# Swapping side chains on a minibinder against a DjlA N-terminal domain-containing protein

The target was the co-chaperone DjlA N-terminal domain-containing protein from Escherichia coli.

Target sequence: MRNQPALSAFTSEINAISATIIGQLDTNFKTGRRAALREIEDVKHDTREAEDVLDVAVAIAEADGEIEPEERKVLEEIAGVLGLRLENYL

Starting binder sequence: NKKKEKIKSLFKFIIKLLKKKVKKKIKKKNDEEEEEEKIEKLEELEEKIEEIVEKNGERGIISLIPAFLLLIARYPDIFKKAKKKFIEFLSQ

Predicted structure:
Amino acid sequence: MRNQPALSAFTSEINAISATIIGQLDTNFKTGRRAALREIEDVKHDTREAEDVLDVAVAIAEADGEIEPEERKVLEEIAGVLGLRLENYL
Amino acid sequence: NKKKEKIKSLFKFIIKLLKKKVKKKIKKKNDEEEEEEKIEKLEELEEKIEEIVEKNGERGIISLIPAFLLLIARYPDIFKKAKKKFIEFLSQ
């Protein structure tokens, strides 16, 4: 039973999303990336929360130095699905 | 809230791994000032995540997970350990 309802469906959703994204990223990065971006897009309509997600993403990418071109591409994809302009958060 | 505390704990674990990576990378450069700057930024991120987890709705918190996973996937050692920790979290 993959998506069995529980008393706290939202908490169960966190667990299911984590397992799915981890499994896909580990198996096929392109598929995992697409799935991750789809989940990120769900917060698009809440501008404050979308900005928080992008701020965190930028901080992770900067963690050990300059943002590499490949990381920049991922950040552009995240900003794009959120309807934000990455340059405003760098 | 017990679930929020576990989520914070999970993100703190991942940030701890990032701090360890920064320390290892910069120790080879022997630049203690750069190390302090990078570690301080990671500590600021940790505080921001706690704030986000407390203030945002569950949808906003959920979106942090795929963002985190997507960005740490480039760090194979960190991703492997994070995967292990997420699996432990899911089994509780």
């Amino acid at each position: 039973m993959r998506n069995q309802p529980a008393l706290s469906a939202f908490t169960s959703e966190i667990n299911a999303i984590s397992a799915t994204i981890i499994g896909q990223l580990d198996t096929n990065f392109k598929t995992g990336r697409r799935a991750a971006l789809r989940e990120i897009e769900d917060v698009k309509h809440d501008t404050r929360e979308a900005e928080d997600v992008l701020d965190v993403a930028v901080a992770i990418a900067e963690a050990d130095g300059e943002i590499e071109p490949e990381e920049r591409k991922v950040l552009e994809e995240i900003a794009g699905v959120l309807g934000l302009r990455l340059e405003n958060y760098l | 809230n017990k679930k929020k505390e576990k989520i914070k704990s999970l993100f703190k674990f991942i940030i701890k791994l990032l701090k360890k990576k920064v320390k290892k990378k910069i120790k080879k450069k022997n630049d203690e000032e750069e190390e302090e700057e990078k570690i301080e930024k990671l500590e600021e991120l940790e505080e921001k995540i706690e704030e986000i987890v407390e203030k945002n709705g569950e949808r906003g918190i959920i979106s942090l997970i795929p963002a985190f996973l997507l960005l740490i996937a480039r760090y194979p050692d960190i991703f492997k350990k994070a995967k292990k920790k997420f699996i432990e979290f899911l089994s509780q």

All structures and binding changes described here were computational predictions, not laboratory observations.

## Step 1: leucine 45 to tyrosine, serine 63 to glutamine

With these swaps, the binder was predicted to bind far less tightly than the starting design, which remained the running best. Binder Leu45 had rested against the target's Val56 and Ala59, while Ser63 had hydrogen-bonded to the backbone of target Glu39. The variant could not be placed reliably, perhaps because bulkier side chains crowded these sites.

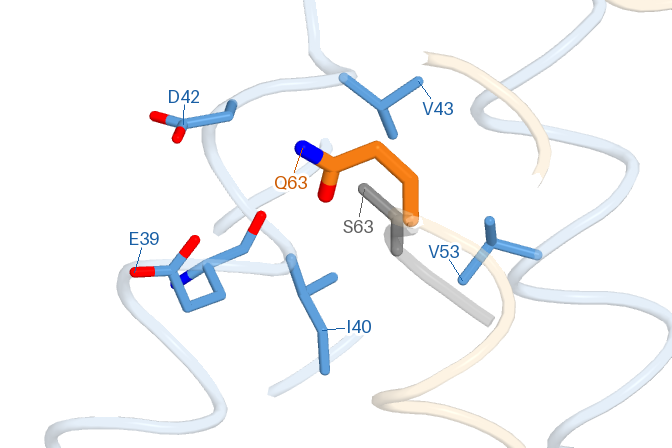
Serine 63 (gray) to glutamine (orange), overlaid on the earlier pose, with target residues including Glu39 and Val43 in blue. The close-ups each come from a single predicted structure, whose polar contacts are dashed; a bond that most other predictions lack is treated as absent in the text.

## Step 2: arginine 59 to isoleucine, leucine 71 to phenylalanine

Swapped into the running best, this pair severely impaired predicted binding and was dropped. Binder Arg59 had only grazed target Val43, His45 and Glu49, whereas Leu71 had nestled among the target's hydrophobic Ala57, Ile60, Val74 and Leu75. No dependable complex emerged to show which swap was responsible.

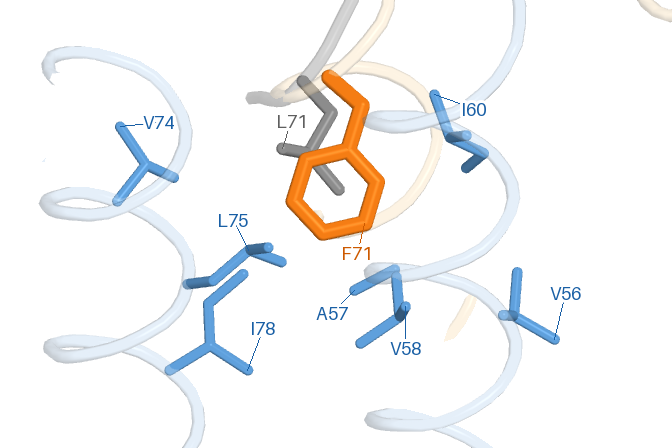
Leucine 71 to phenylalanine, overlaid on the earlier pose, with target Ala57, Ile60, Val74 and Leu75.

## Step 3: asparagine 56 to lysine, leucine 71 to phenylalanine

This variant bound about as well in the prediction and was not kept. In a binder loop, Lys56 replaced asparagine's hydrogen bond to target Asp52 with a salt bridge. Binder Phe71 kept leucine's partners and added target Ala61, Glu71 and Ile78, but hydrogen bonds to target Glu39 and Glu49 disappeared elsewhere, possibly offsetting the gain. Phenylalanine being tolerated here cast suspicion on the Arg59 swap in step 2.

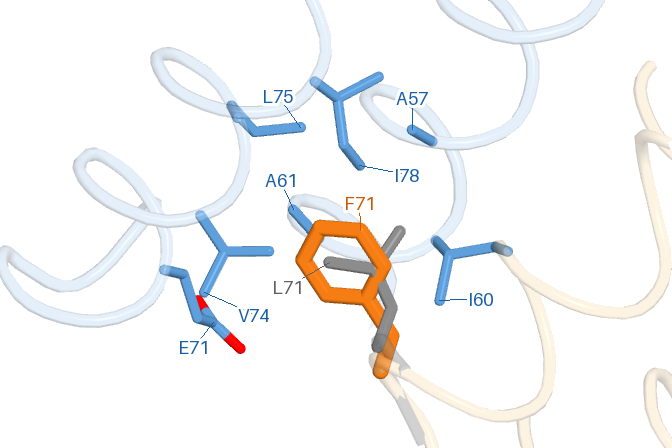
Leucine 71 to phenylalanine, with target Ile60, Ala61, Glu71 and Ile78.

## Step 4: serine 63 to asparagine, phenylalanine 86 to valine

After these swaps, the binder was expected to bind much more loosely, and neither was retained. No trustworthy pose was found. Valine offered less surface than the ring of binder Phe86, which had lain against target Ile22. As in step 1, a larger residue at binder position 63 may also have fitted poorly beside the target's backbone.

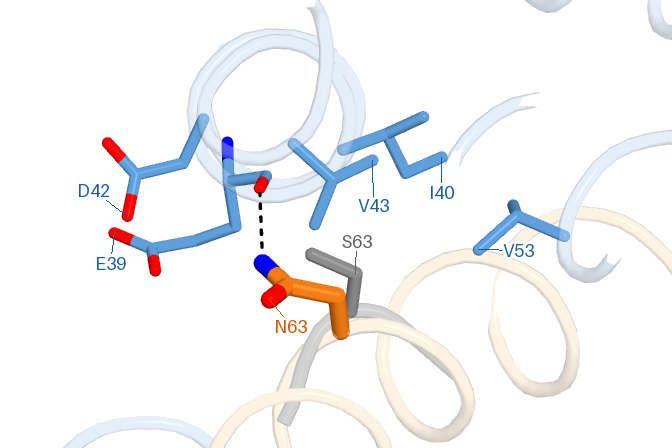
Serine 63 to asparagine, with target Glu39, Ile40 and Val43.

## Step 5: phenylalanine 89 to methionine, leucine 90 to alanine

With these swaps in helix 4, the modelled binder held on about as tightly, and the running best stood. Binder Phe89 had merely brushed target Asn15, and methionine found no lasting partner. Binder Ala90 lost leucine's contact with target Ala19 but hydrogen-bonded to target Asn15 through its backbone. The original side chains apparently contributed little.

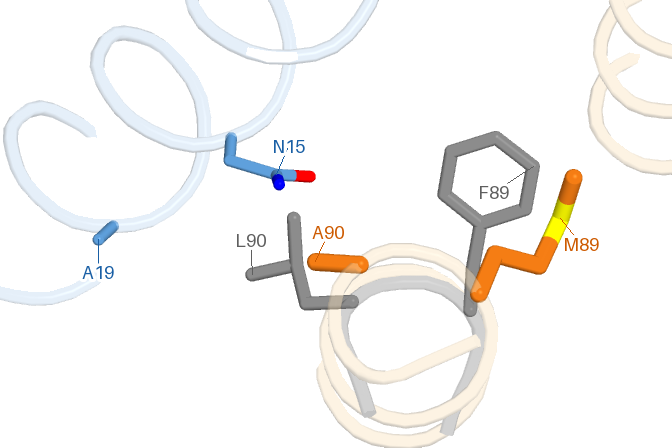
Leucine 90 to alanine and phenylalanine 89 to methionine, with target Asn15 and Ala19.

## Step 6: valine 22 to leucine, lysine 38 to tyrosine

Introduced into the running best, these swaps sharply weakened computed binding and were discarded. Binder Val22 had touched target Asp64, and Lys38 had skimmed Ala63 and Gly65 in the same target loop. Extra bulk there may have been unwelcome, but the variant's placement was too uncertain to tell.

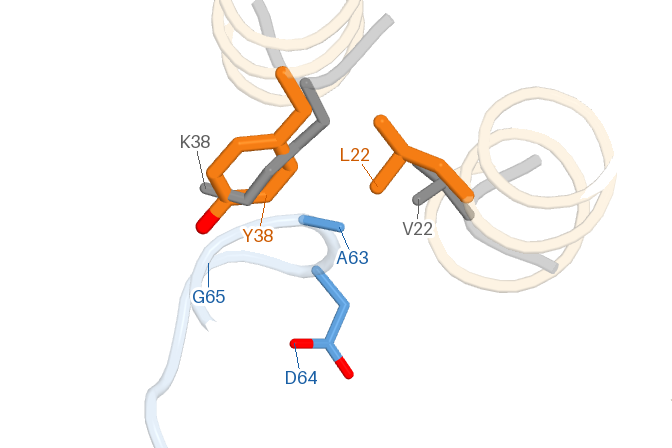
Lysine 38 to tyrosine and valine 22 to leucine, with target Ala63, Asp64 and Gly65.

## Step 7: lysine 48 to arginine, alanine 73 to valine

This variant was predicted to bind far better and became the running best. On binder helix 2, Arg48 preserved lysine's salt bridge to target Asp55 and also reached Asp52; arginine's broad charged group can span neighbouring carboxylates. On helix 3, Val73 pressed against target Phe29, which alanine had scarcely reached. Either swap could have driven the gain, which came despite binder Leu70 and Leu71 losing contact with target Phe29 and Ala57, respectively.

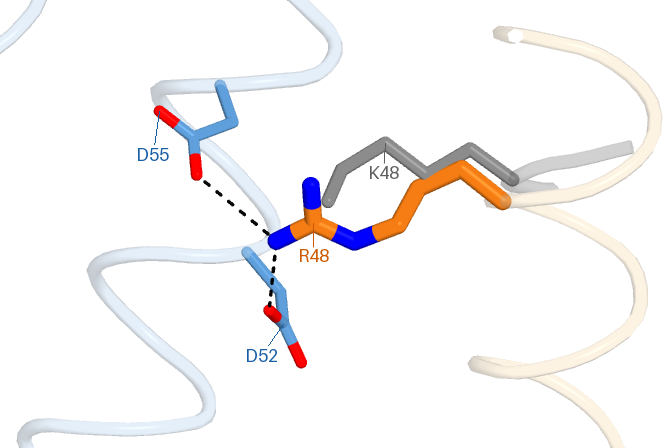
Lysine 48 to arginine, with target Asp52 and Asp55.

## Step 8: asparagine 56 to aspartate, glutamate 58 to alanine

After these swaps, predicted binding was much looser, so both were set aside. Binder Asn56 had hydrogen-bonded to target Arg48 and Asp52, and Glu58 had leaned on target Phe10. The variant lacked a convincing pose. Repulsion from target Glu49 and Asp52 was a plausible cause, consistent with lysine having been tolerated at the same binder position, 56.

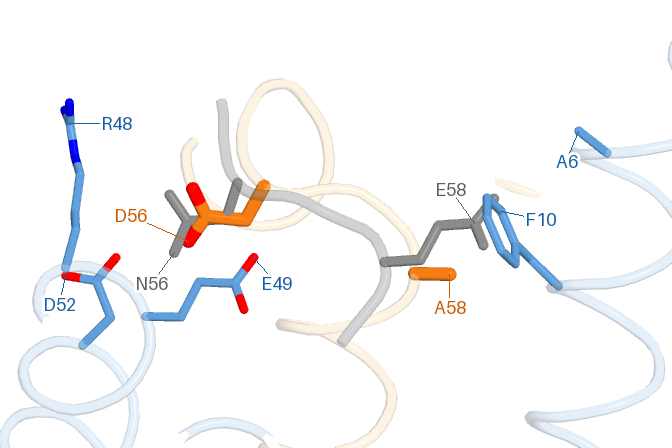
Asparagine 56 to aspartate and glutamate 58 to alanine, with target Phe10, Arg48, Glu49 and Asp52.

## Step 9: leucine 45 to glycine, leucine 64 to aspartate

With this pair, the binder was computed to bind far less tightly, and both leucines stayed. They had covered the target's hydrophobic strip of Val53, Val56 and Ala59. No reliable arrangement emerged without them. Glycine removed a side chain and aspartate brought charge to a nonpolar site, so either could have spoiled the fit.

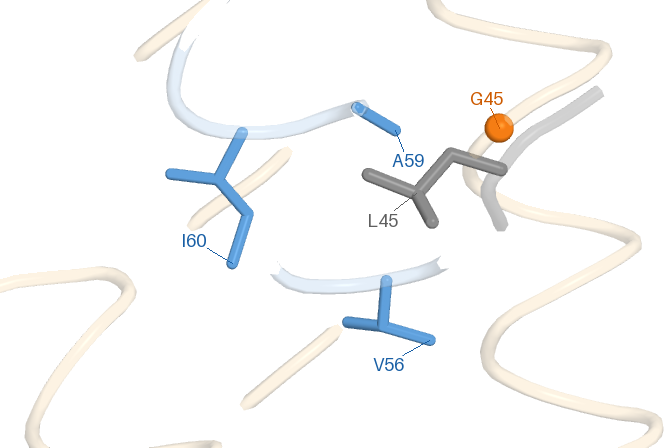
Leucine 45 to glycine, overlaid on the earlier pose, with target Val56, Ala59 and Ile60.

## Step 10: phenylalanine 68 to leucine, leucine 71 to proline

Placed in the running best, these swaps greatly impaired modelled binding and were rejected. Binder Phe68 had sat against target Ile60, which leucine hardly reached. Binder Pro71 still met target Ile60 and Ala61, and added Ala57. However, proline lacks the backbone hydrogen that helices use for bonding, so it may have strained helix 3.

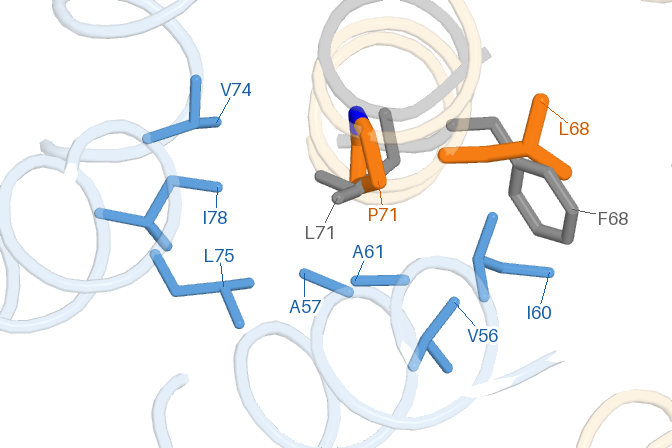
Leucine 71 to proline and phenylalanine 68 to leucine, with target Ala57, Ile60 and Ala61.

## Step 11: leucine 70 to arginine, arginine 74 to methionine

This variant bound far worse in the prediction and went no further. Binder Leu70 had occupied a largely hydrophobic patch including target Ala36, Leu37, Val74 and Ile78, while Arg74 had formed salt bridges with target Glu68 and Glu71. The variant's pose was unresolved, but putting charge in the patch and removing it beside the acids probably suited neither site.

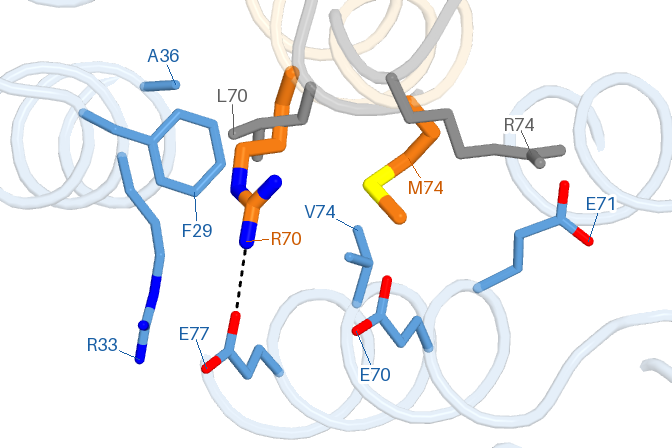
Leucine 70 to arginine and arginine 74 to methionine, with target Arg33, Ala36, Glu71 and Val74.

## Step 12: lysine 21 to isoleucine, isoleucine 62 to leucine

After these swaps, the binder was expected to hold on much more loosely, and the running best was unchanged. Replacing binder Lys21 removed a salt bridge to target Asp64, and neighbouring Val22 lost touch with that aspartate too. Binder Leu62 kept target Phe10 and Ile14 but lost Glu13. The missing charge, the altered branching or both may have mattered.

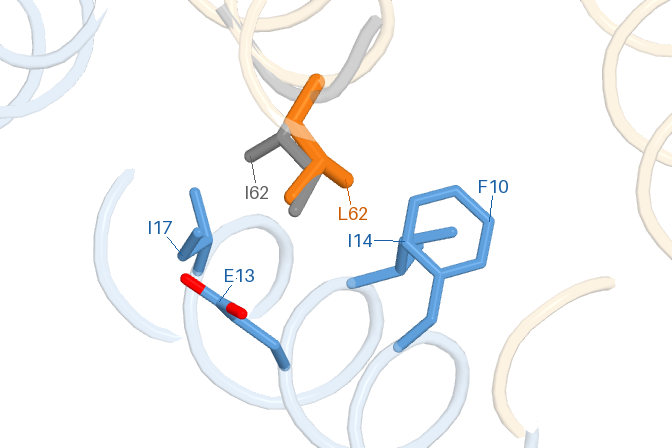
Isoleucine 62 to leucine, with target Phe10, Glu13 and Ile14.

## Step 13: glutamate 58 to glutamine, leucine 71 to arginine

With these swaps, predicted binding was far less tight, and neither was kept. Binder Gln58 stayed on target Phe10 without glutamate's like charge near target Glu13. Binder Arg71 retained target Ile60 and Ala61 and gained salt bridges to Asp64 and Glu71. These contacts did not explain the loss, although partly burying a charge can cost more than salt bridges repay.

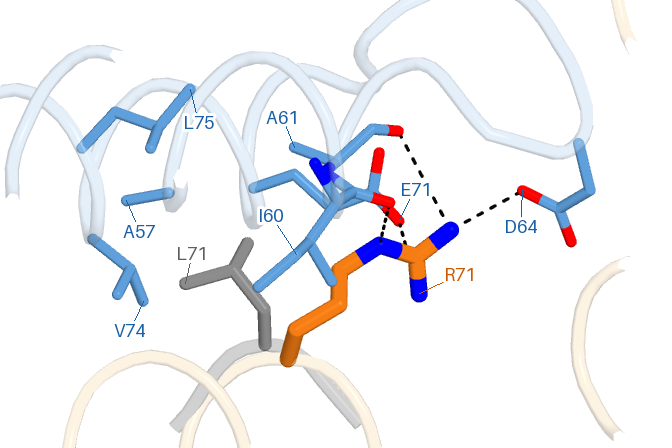
Leucine 71 to arginine, with target Ile60, Ala61, Asp64 and Glu71.

## Step 14: leucine 64 to methionine, isoleucine 65 to leucine

Swapped into the running best, this pair strongly reduced computed binding and was abandoned. Binder Met64 lost leucine's hold on target Val53 and Val56. Binder position 65 traded target Ile14 for Ser18, Ile21, Glu39 and Ile40, while Arg74 lost its salt bridge to target Glu71. Shape seemed to matter here even among hydrophobic side chains.

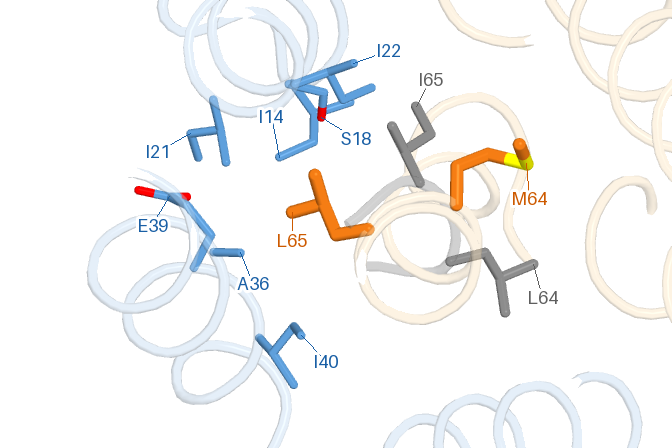
Isoleucine 65 to leucine and leucine 64 to methionine, with target Ile14, Ser18, Ile21 and Ile40.

## Step 15: lysine 25 to glutamine, proline 66 to leucine

This variant was predicted to bind better and became the running best. Binder Leu66 kept proline's contacts with target Ala36, Glu39 and Ile40 and extended to Ile22. Binder Gln25 gave up lysine's salt bridge and hydrogen bond to target Asp64. Leucine's longer reach and better fit within a helix offered a likely explanation, though neither swap was tested alone.

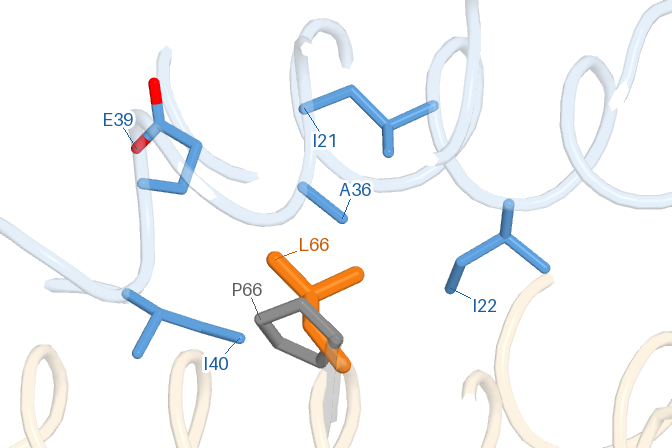
Proline 66 to leucine, with target Ile22, Ala36, Glu39 and Ile40.

## Step 16: leucine 69 to tryptophan, lysine 83 to histidine

After these swaps, the binder was expected to bind much as before, and they were not adopted. The pose changed: where binder Leu69 had touched target Ile22, tryptophan lay among target residues including Leu25, Phe29, Leu37 and Ile78. Binder His83 lost lysine's salt bridge to target Asp26. Broader contact thus brought no clear net gain.

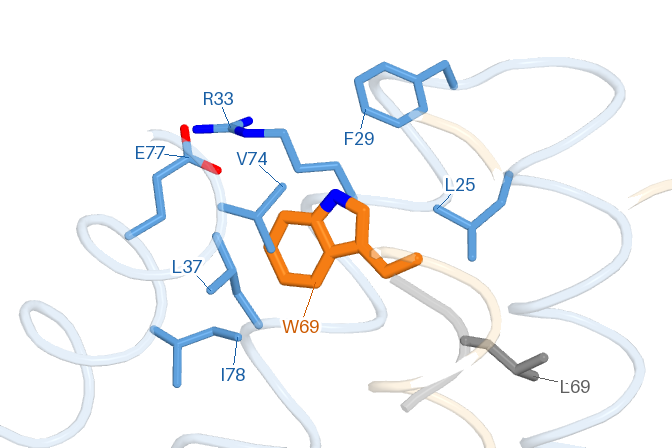
Leucine 69 to tryptophan, with target Leu25, Phe29, Leu37 and Ile78.

## Step 17: glutamate 34 to leucine, leucine 90 to phenylalanine

With this pair, the binder was predicted to bind more tightly, and it became the running best. Binder Phe90 still lay on target Asn15, Ser18 and Ala19 and, although a backbone hydrogen bond was lost, newly reached target Phe10 and Ile22. Binder Glu34 had only skirted target Gly65, and leucine there made no persistent contact, so the aromatic ring seemed the likelier contributor. Together with step 5, this suggested that leucine had left useful surface uncovered.

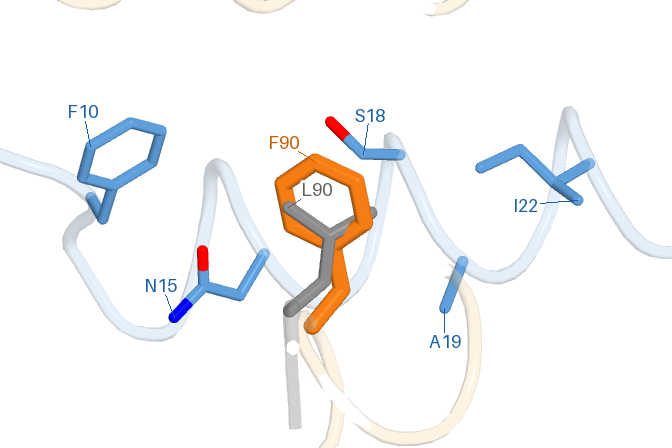
Leucine 90 to phenylalanine, with target Phe10, Asn15, Ser18, Ala19 and Ile22.

## Step 18: glutamine 25 to lysine, lysine 38 to leucine

Brought into the running best, these swaps greatly weakened predicted binding and were dropped. Binder Lys38 had hydrogen-bonded to the backbone of target Glu62; in a shifted pose, leucine met target Phe10 and Thr11 instead. The restored binder Lys25 did not regain target Asp64, which glutamine had brushed. Losing the Lys38 anchor may have let the binder slip.

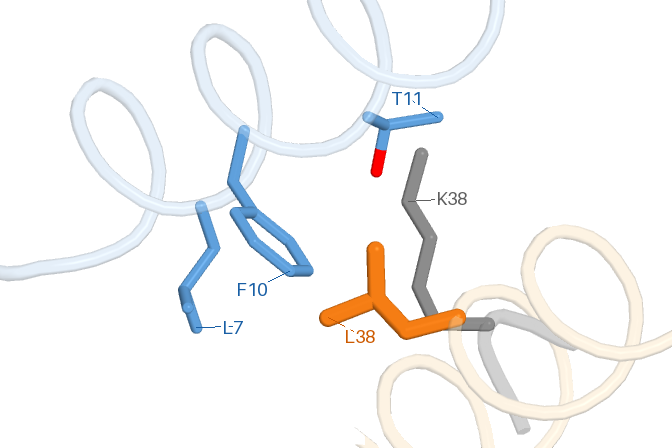
Lysine 38 to leucine, with the old binder overlaid on the new pose, beside target Leu7, Phe10 and Thr11.

## Step 19: glutamine 25 to lysine, phenylalanine 86 to histidine

This variant was computed to bind far worse and was not carried forward. Binder Gln25 and Phe86 had made only glancing contact with target Asp64 and Ile22, respectively, and the variant had no credible pose, so the contacts gave no explanation. Both replacements of Phe86 and both returns to Lys25 accompanied large losses, but always alongside another swap.

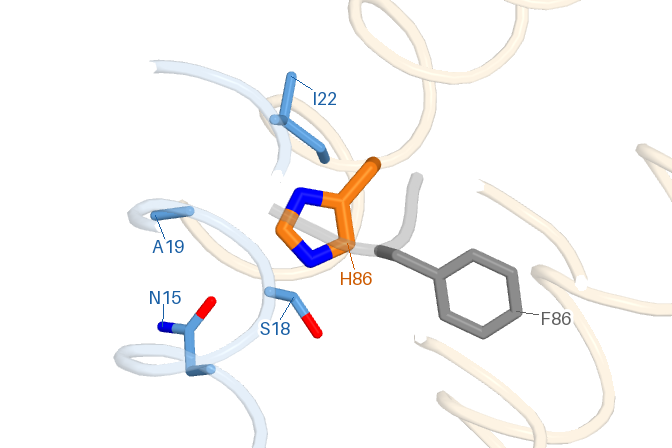
Phenylalanine 86 to histidine, with target Asn15, Ser18, Ala19 and Ile22.

## The overall best design

The design from step 17 was the overall best, predicted to bind far better than the start, with a confidently modelled interface. It carried lysine 25 to glutamine, glutamate 34 to leucine, lysine 48 to arginine, proline 66 to leucine, alanine 73 to valine and leucine 90 to phenylalanine.

Final binder sequence: NKKKEKIKSLFKFIIKLLKKKVKKQIKKKNDEELEEEKIEKLEELEERIEEIVEKNGERGIISLILAFLLLIVRYPDIFKKAKKKFIEFFSQ

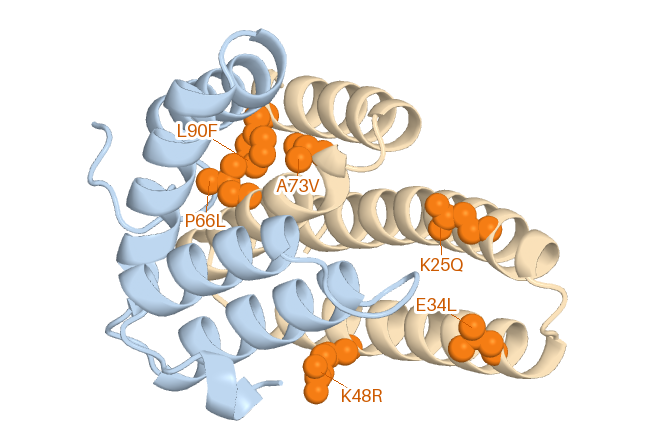
The final complex, with the target pale blue, the binder pale orange and side chains that differ from the start as orange spheres.

## What this target wanted from a binder

The predictions favored a hydrophobic face centred on binder helix 3: leucines at 64, 66, 70 and 71, Phe68 and Val73, together covering target Phe29, Ile40, Val56, Ile60 and Val74. Binder Leu45 extended that face, and an aromatic ring at 90 reached target Phe10 and Ile22.

Around this core, they favored positive charge facing the target's acids: binder Arg48 near target Asp55, Arg59 with target Glu39 and Asp42, Arg74 with target Asp64 and Glu71, and Lys83 with target Asp26. They also favored keeping the binder's small Ser63 and its Lys38, each hydrogen-bonded to target backbone, along with Phe86.

Because swaps came in pairs, each preference remained an inference. Within that limit, the predictions argued against charge at binder positions 64, 70 or 71, an acid at 56, extra bulk at 63, glycine or tyrosine at 45, and proline within helix 3.